# Mutating a minibinder against segregation and condensation protein B

The binder covers a largely helical surface of bacterial segregation and condensation protein B. Leucine, isoleucine, valine and methionine side chains form a hydrophobic stretch across the target's helices, bordered by charged residues, loops and a few strands. The binder is a three-helix miniprotein of 76 residues.

Target sequence: MDNHGILESLLFTAGDEGLDEKQLLEILDISKDQLVELIENYSSHGLIIQRFGTTYVLTTKKEAATYIEQLIEQKSQMKLSQAAMEVLSIIAYNQPLSRSDIELIRSIKFRMVRSRH

Starting binder sequence: MSKMEQFQEILRAQGENGAFVELSMFRSVEQVEDAYEAAKFILRAVRNVLHDEPELERDARDLVDKLGEALEEARR

This is the structural model for those sequences.
């Protein structure tokens, strides 16, 4: 198997976590310039390799985004609890909260749109 | 509002306010696990739907990292 196939296989196995540049250089035993060329020449029907910081991740082509959004909508109904999303919202607003604090904030901030909407 | 719009609102608030995560914010390890899985779901959604939003990806990744650290601590 050539380096293109090895790279694709490694990133597929790593999933959403991806692989750091250093890990890829070590496993493939190549230079950074060689890795950059492999990434830039990557081709598939629906997948791309994106870089986030120093991590490479297999993701999907921009052309697939509307189909992926439909999948996200379907999966979120089964996999995302409303309680988990509320906790993430509280964290994003940078507040350490008690149960009482959460109820107060919902009463004031989301009066027109209840948490169940 | 679509799920993607909800995700974007959460991430924009995080980017503006600077999220922090402490174990005292959670009632149980299960709550930390649920929040972590939700954050990972959001990160995946951003990466595969919002290709031109690098700041949102960074904010989603930061949230996942912080919750992952909290979960490891909670399990000790």
């Amino acid at each position: 198997m050539d380096n293109h196939g090895i790279l694709e296989s490694l990133l597929f196995t790593a999933g959403d976590e991806g692989l750091d540049e250093k890990q890829l250089l070590e496993i493939l035993d190549i230079s950074k310039d060689q890795l950059v060329e492999l990434i830039e020449n990557y081709s598939s029907h629906g997948l791309i390799i994106q870089r986030f910081g120093t991590t490479y991740v297999l993701t999907t082509k921009k052309e697939a985004a509307t189909y992926i959004e439909q999948l996200i909508e379907q999966k979120s109904q089964m996999k995302l609890s409303q309680a988990a999303m509320e906790v993430l919202s509280i964290i994003a607003y940078n507040q350490p909260l008690s149960r009482s604090d959460i109820e107060l904030i919902r009463s004031i901030k989301f009066r027109m749109v209840r948490s169940r909407h | 509002m679509s799920k993607m719009e909800q995700f974007q609102e959460i991430l924009r608030a995080q980017g503006e306010n600077g999220a922090f995560v402490e174990l005292s914010m959670f009632r149980s390890v299960e709550q930390v696990e649920d929040a972590y899985e939700a954050a990972k779901f959001i990160l995946r959604a951003v990466r595969n739907v919002l290709h031109d939003e690098p700041e949102l990806e960074r904010d989603a990744r930061d949230l996942v990292d912080k919750l992952g650290e909290a979960l490891e601590e909670a399990r000790r």

All structures and binding outcomes here come from computation, and none has been checked by experiment.

At the start, the binder's first helix runs from the target's Glu69 and Glu73 past Leu80 and Met85 to Ala92. The following loop covers the target's Val87 and Ile91. The second helix crosses the target's Leu88 and Ile72 and, with the next loop, reaches Thr60 and Lys62, while the third helix meets the target's Phe52.

Every mutation is in the binder. Each mutant is built from and compared with the incumbent, the best design up to that point.

## D34R and A38V

This mutant is predicted to bind more weakly than the starting design. In the second helix, position 34 only grazes the target's Ala84 with either side chain. Val38 keeps alanine's contact with the target's Leu88 and adds Leu80, but the binder repositions, and its Ile42 loses the target's Met85. The branched valine may crowd this spot, although the charge reversal at 34 could also contribute.

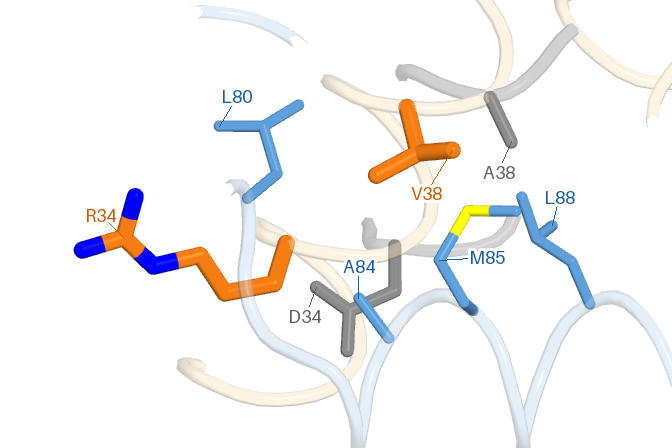
A38V and D34R near the target's Leu80, Ala84, Met85 and Leu88, with old side chains in gray, new ones in orange and target residues in blue. Throughout, dashed lines are the polar contacts of just the one model drawn; the text goes by what most predictions agree on, which may be fewer bonds.

## L50R

L50R is predicted to be advantageous. Leu50, in the loop after the second helix, has no lasting contact with the target, whereas Arg50 forms a salt bridge with the target's Glu69. The gain probably comes from replacing an unengaged hydrophobic group with a long, positive side chain that reaches a nearby carboxylate. This mutant becomes the incumbent.

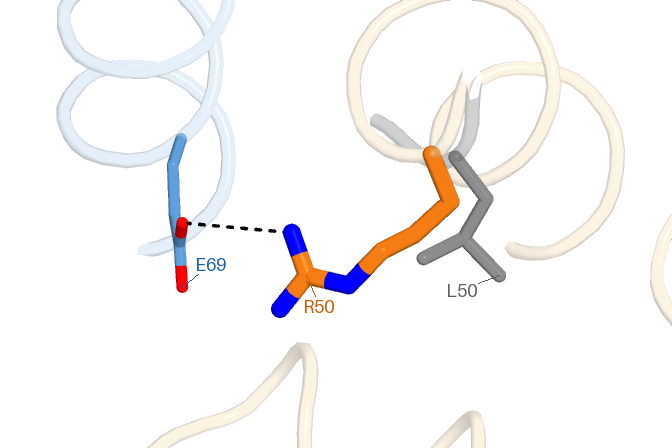
L50R and the target's Glu69.

## H51Y

With H51Y, predicted binding is weaker. In that same loop, His51 hydrogen-bonds to the backbone of the target's Thr60 and rests against Lys62. Tyrosine keeps these contacts, adds hydrogen bonds to the target's Thr60 and Lys61, and reaches Ile48. Elsewhere, the binder's Phe26 loses the target's Ile91. The local contacts do not explain the decline, a reminder that a busier interface need not be a better one.

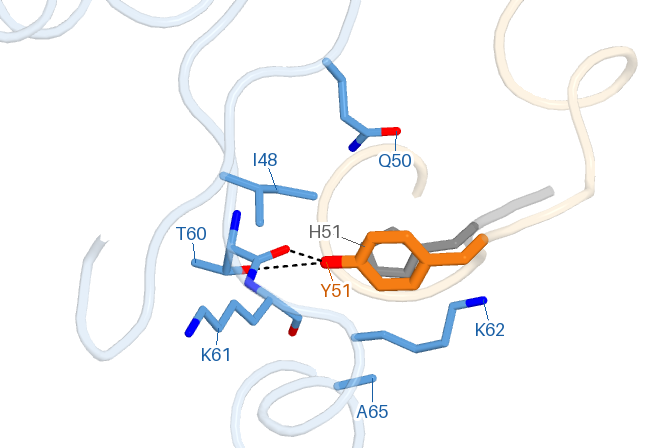
H51Y among the target's Ile48, Gln50, Thr60, Lys61, Lys62 and Ala65.

## A13G

A13G is predicted to be tolerated, with little change either way. Ala13, in the first helix, lies against the target's Ala92 and Tyr93, which glycine only brushes. The binder's Asn17 loses its hydrogen bond to the target's Ala92, while its Gln14 gains a backbone hydrogen bond to that residue, possibly in compensation. The incumbent keeps its alanine.

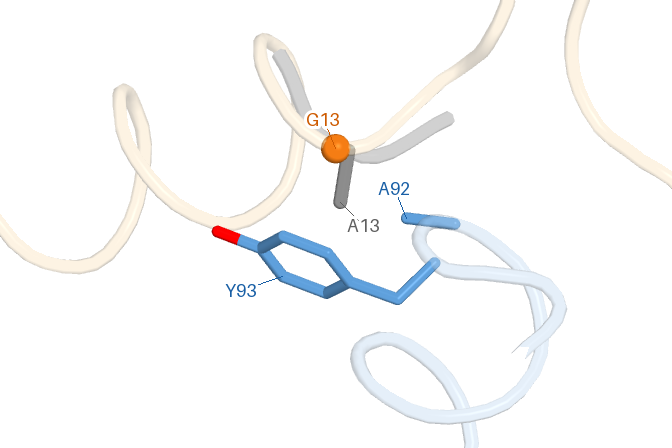
A13G beside the target's Ala92 and Tyr93.

## N17Y and D52H

Together, these mutations are predicted to weaken binding. Asn17, at the end of the first helix, hydrogen-bonds to the backbone of the target's Ala92 and touches Gln95. The binder's loop residue Asp52 forms a salt bridge with the target's Lys62. Neither replacement holds a contact, and histidine lacks the negative charge that complements lysine. This pair alone cannot show which loss matters.

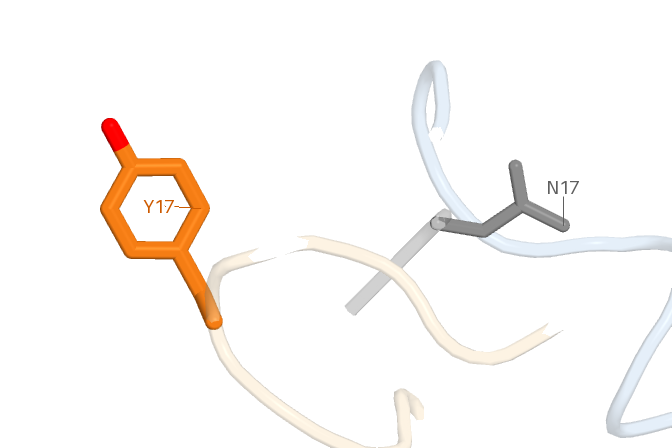
N17Y, with the old binder laid onto the new pose and no target residue close enough to be drawn.

## F26L and E57N

This combination is predicted to be severely damaging. In the incumbent, the loop residue Phe26 covers the target's Val87 and Ile91, and Glu57 in the third helix leans on the target's Phe52. The mutant cannot be placed on the target with confidence, so its contacts are unknown. Both replacements are smaller and might leave gaps, but their effects cannot be separated.

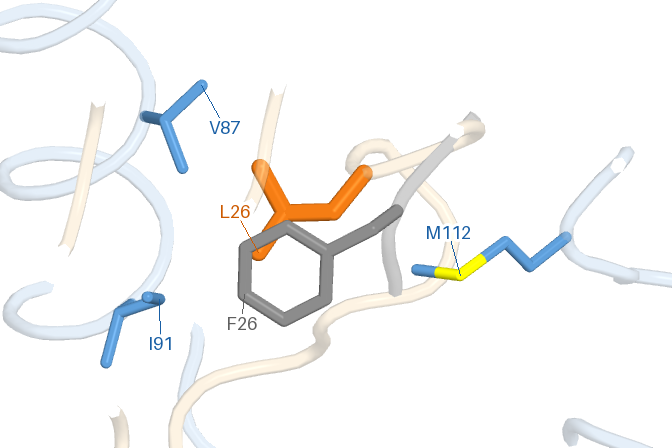
F26L, with the mutant laid onto the earlier design's pose, near the target's Val87, Ile91 and Met112.

## A38K and F41M

The prediction for this pair is weaker binding. Phe41, in the second helix, nestles among the target's Ile72, Lys75, Ser76 and Leu80, whereas Met41 meets only the target's Met78. Position 38 trades the target's Leu88 for Leu80, and the binder settles differently. Losing the broad ring and bringing a charge to a hydrophobic patch are both plausible costs.

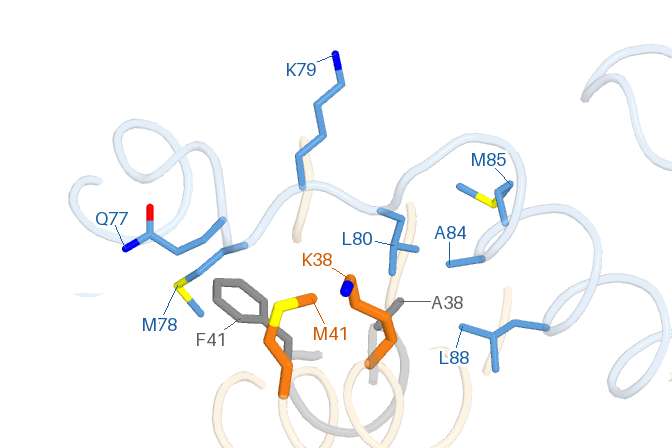
F41M and A38K with the target's Gln77, Met78, Lys79, Leu80, Ala84, Met85 and Leu88.

## N17G

N17G leaves predicted binding essentially unchanged. Glycine gives up asparagine's hydrogen bond to the backbone of the target's Ala92 and its contact with Gln95, so these appear dispensable. For the earlier N17Y and D52H mutant, that moves suspicion toward the lost salt bridge, though tyrosine's bulk could carry its own penalty. The incumbent stays.

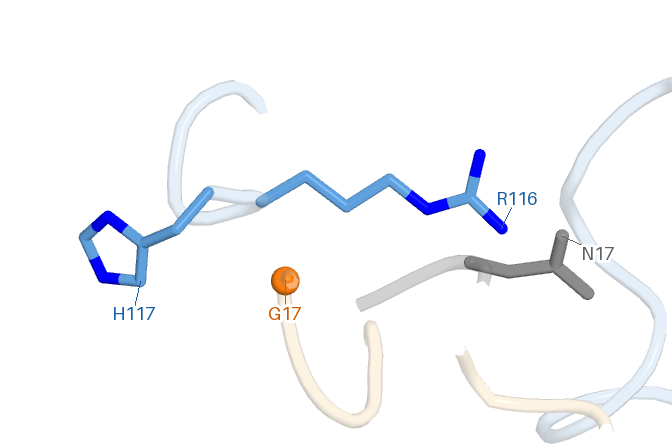
N17G, with the old binder laid onto the new pose, and the target's Arg116 and His117.

## E9Y and E57I

This mutant is predicted to bind far more weakly. Position 9, in the first helix, skims the target's Tyr93 before and after, and Ile57 touches the target's Phe52 as glutamate does. The binder's Phe26 loses the target's Ile91, but the contacts hardly account for so large a drop. Replacing Glu57 has now twice accompanied a severe loss, each time alongside another mutation.

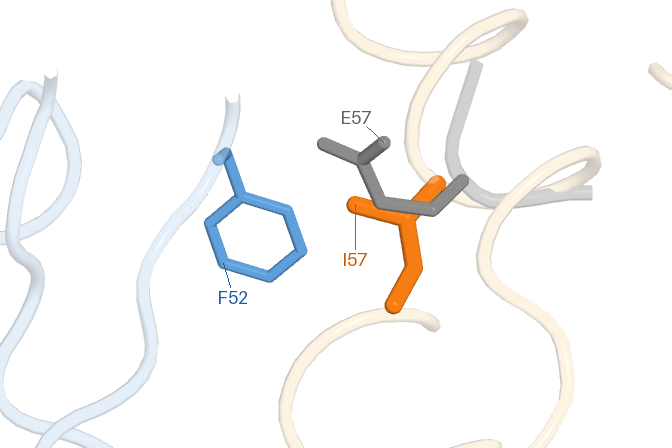
E57I next to the target's Phe52.

## K3R and Q14I

Tighter binding is predicted for this pair in the first helix. Arg3 preserves lysine's contacts with the target's Glu73 and Ser76 and adds a hydrogen bond to Ser76, a role that suits its donor-rich guanidinium group. Ile14 sits against the target's Ala92 as glutamine does, but offers a more hydrophobic surface. Either could supply the gain, and both enter the new incumbent.

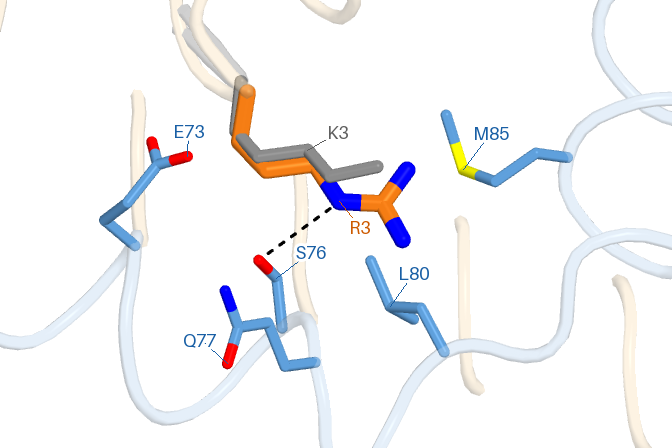
K3R with the target's Glu73, Ser76, Gln77, Leu80 and Met85.

## F20N

Predicted binding is about the same with F20N. Phe20, in the loop after the first helix, rests on the target's Asn94, while the smaller, polar asparagine makes only glancing contact with the target's Ile91 and Asn94. The ring seems to contribute little at this polar edge. The mutation is not carried forward.

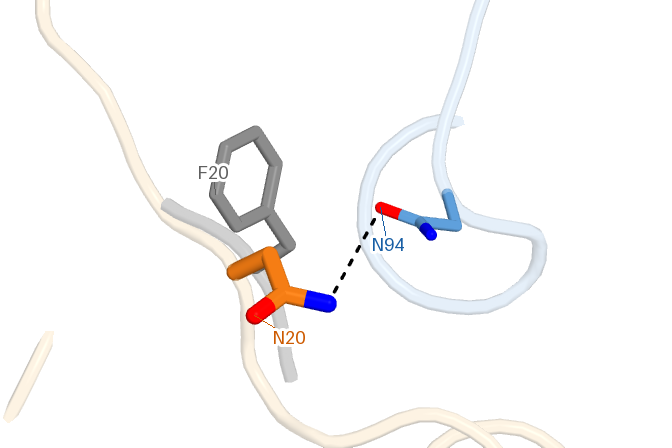
F20N beside the target's Asn94.

## F20R and D59N

These mutations are predicted to be advantageous together. Position 20 moves its contact from the target's Asn94 to Pro96, where arginine can offer its hydrocarbon stem while plausibly keeping its charge in water. Position 59, in the third helix, stays clear of the target as either residue. Arg20 makes the visible change, but removing a negative charge at 59 could act indirectly. The incumbent now includes both.

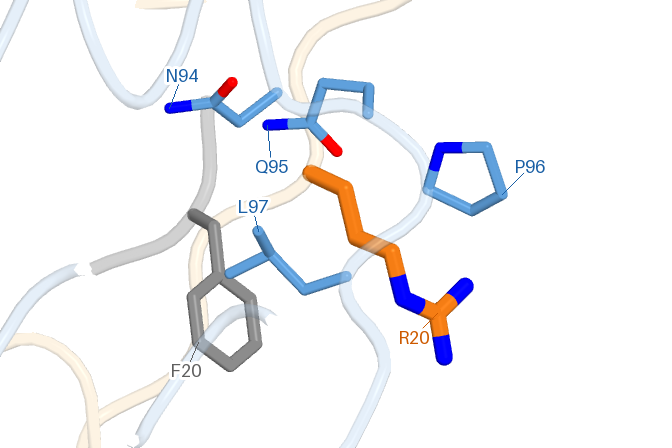
F20R along the target's Asn94, Gln95, Pro96 and Leu97.

## E9K and A38M

This pair is predicted to bind more weakly. Lys9 gains a hydrogen bond through its backbone to the target's Tyr93. Met38 presses against the target's Leu80, Ala84, Met85 and Leu88, a patch that alanine only lightly meets in this incumbent. Meanwhile, the binder's Arg3 and Phe7 lose contacts with the target's Leu80. As with valine and lysine, extra bulk at 38 may disturb neighboring contacts, though no mutant isolates it.

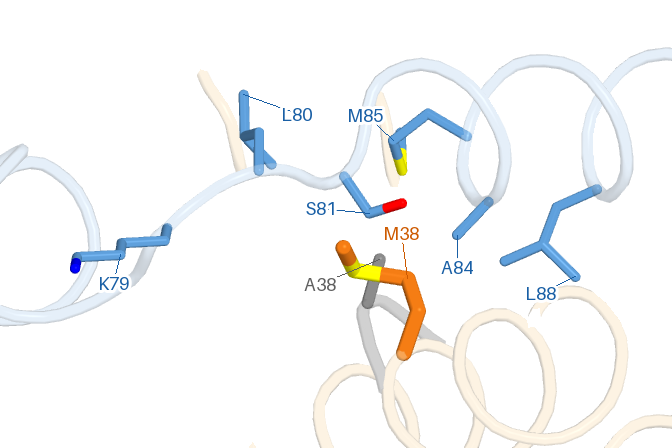
A38M against the target's Lys79, Leu80, Ser81, Ala84, Met85 and Leu88.

## F41L

On its own, F41L is predicted to be damaging. Phe41 spans the target's Ile72, Lys75, Ser76, Lys79 and Leu80, but leucine, like methionine earlier, finds only the target's Met78. The binder's Arg3 also loses its hydrogen bonds to the target's Ser76 and Leu80. Hydrophobicity alone seems insufficient here, and the site probably needs the ring's size and flat shape.

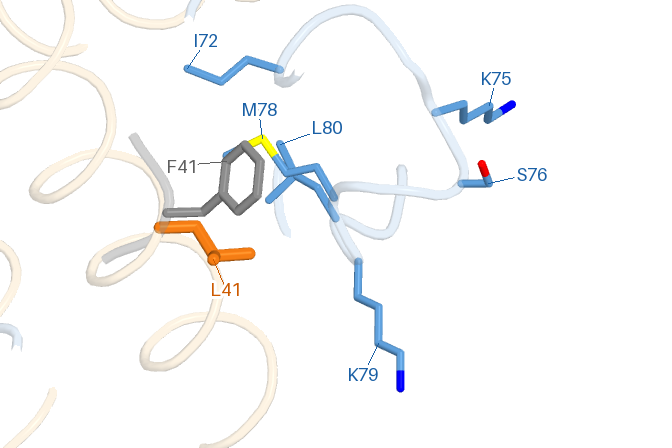
F41L among the target's Ile72, Lys75, Ser76, Met78, Lys79 and Leu80.

## L63Y

Predicted binding is much weaker with L63Y. Leu63, in the third helix, makes a hydrophobic contact with the target's Leu88. Tyrosine retains it, hydrogen-bonds to that residue's backbone and reaches the target's Ile91, which the binder's Val21 loses. A large ring with a polar tip may fit poorly in this hydrophobic space, although the contacts leave the size of the loss unexplained.

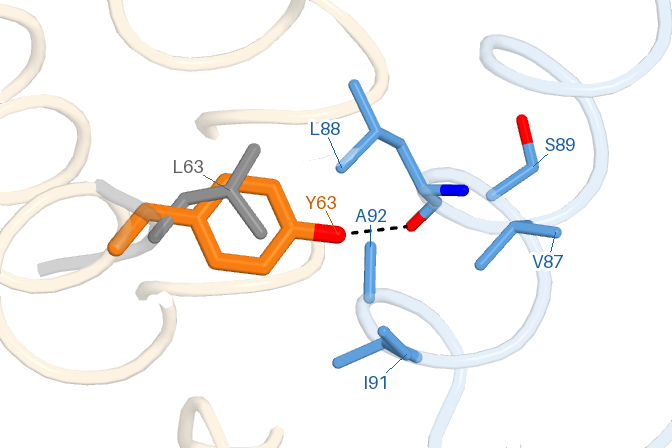
L63Y near the target's Val87, Leu88, Ser89, Ile91 and Ala92.

## R27L and D52W

The predicted damage from this pair is large. Loop position 27 holds no persistent target contact as either residue. Trp52 only brushes the target's Lys62, abandoning aspartate's salt bridge. The binder shifts, and its Asn48 loses its backbone-directed hydrogen bond and packing with the target's Thr60. Like D52H, this points toward keeping an acid at 52, but a contribution from R27L cannot be excluded.

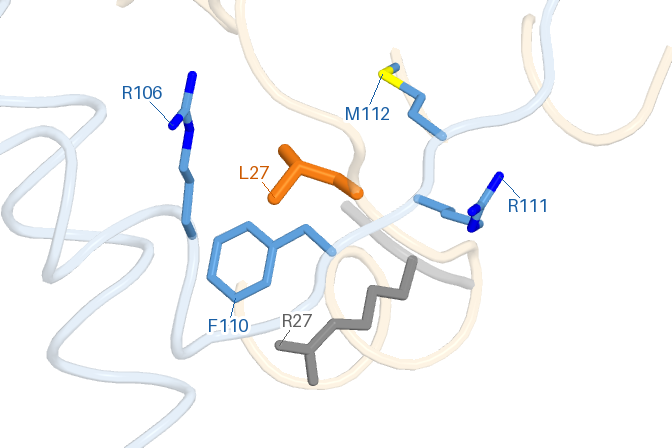
R27L with the target's Arg106, Phe110, Arg111 and Met112.

## The final design

The best design carries K3R, Q14I, F20R, L50R and D59N. Its modelled interface is confident, and it is predicted to bind far more tightly than the starting design.

Final binder sequence: MSRMEQFQEILRAIGENGARVELSMFRSVEQVEDAYEAAKFILRAVRNVRHDEPELERNARDLVDKLGEALEEARR

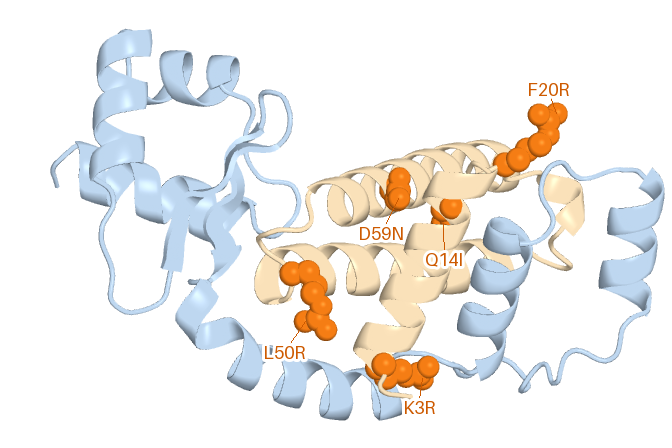
The whole final complex, with the target in pale blue, the binder in pale orange and side chains that differ from the start as orange spheres.

## What this target wants from a binder

At the hydrophobic center, the predictions favor a close fit. The binder's Phe41 supplies a broad ring for the target surface from Ile72 to Leu80, and its Leu63 suits the target's Leu88 far better than tyrosine does. Paired mutations more tentatively support a small residue at binder position 38 and phenylalanine at 26, over the target's Val87. The binder's Met4, Phe7, Val21 and Val49 add hydrophobic contacts but are never varied.

Around that center, the predictions favor complementary polar groups. The clearest gain is the binder's Arg50 opposite the target's Glu69. The binder's Asp52, facing the target's Lys62, and Glu57, by the target's Phe52, look worth keeping, although neither is mutated alone. Histidine is preferred to tyrosine at binder position 51, which joins Asn48 in hydrogen-bonding to the target's Thr60. The binder's Arg3 with Ile14, and Arg20 with Asn59, are favored as pairs, while positions 13, 17 and 20 tolerate smaller side chains.

The predictions argue against replacing the ring at binder position 41 with an aliphatic chain, putting tyrosine at 51 or 63 and, less certainly, enlarging 38 or removing the acids at 52 and 57. A new contact should always be weighed against the ones it may displace.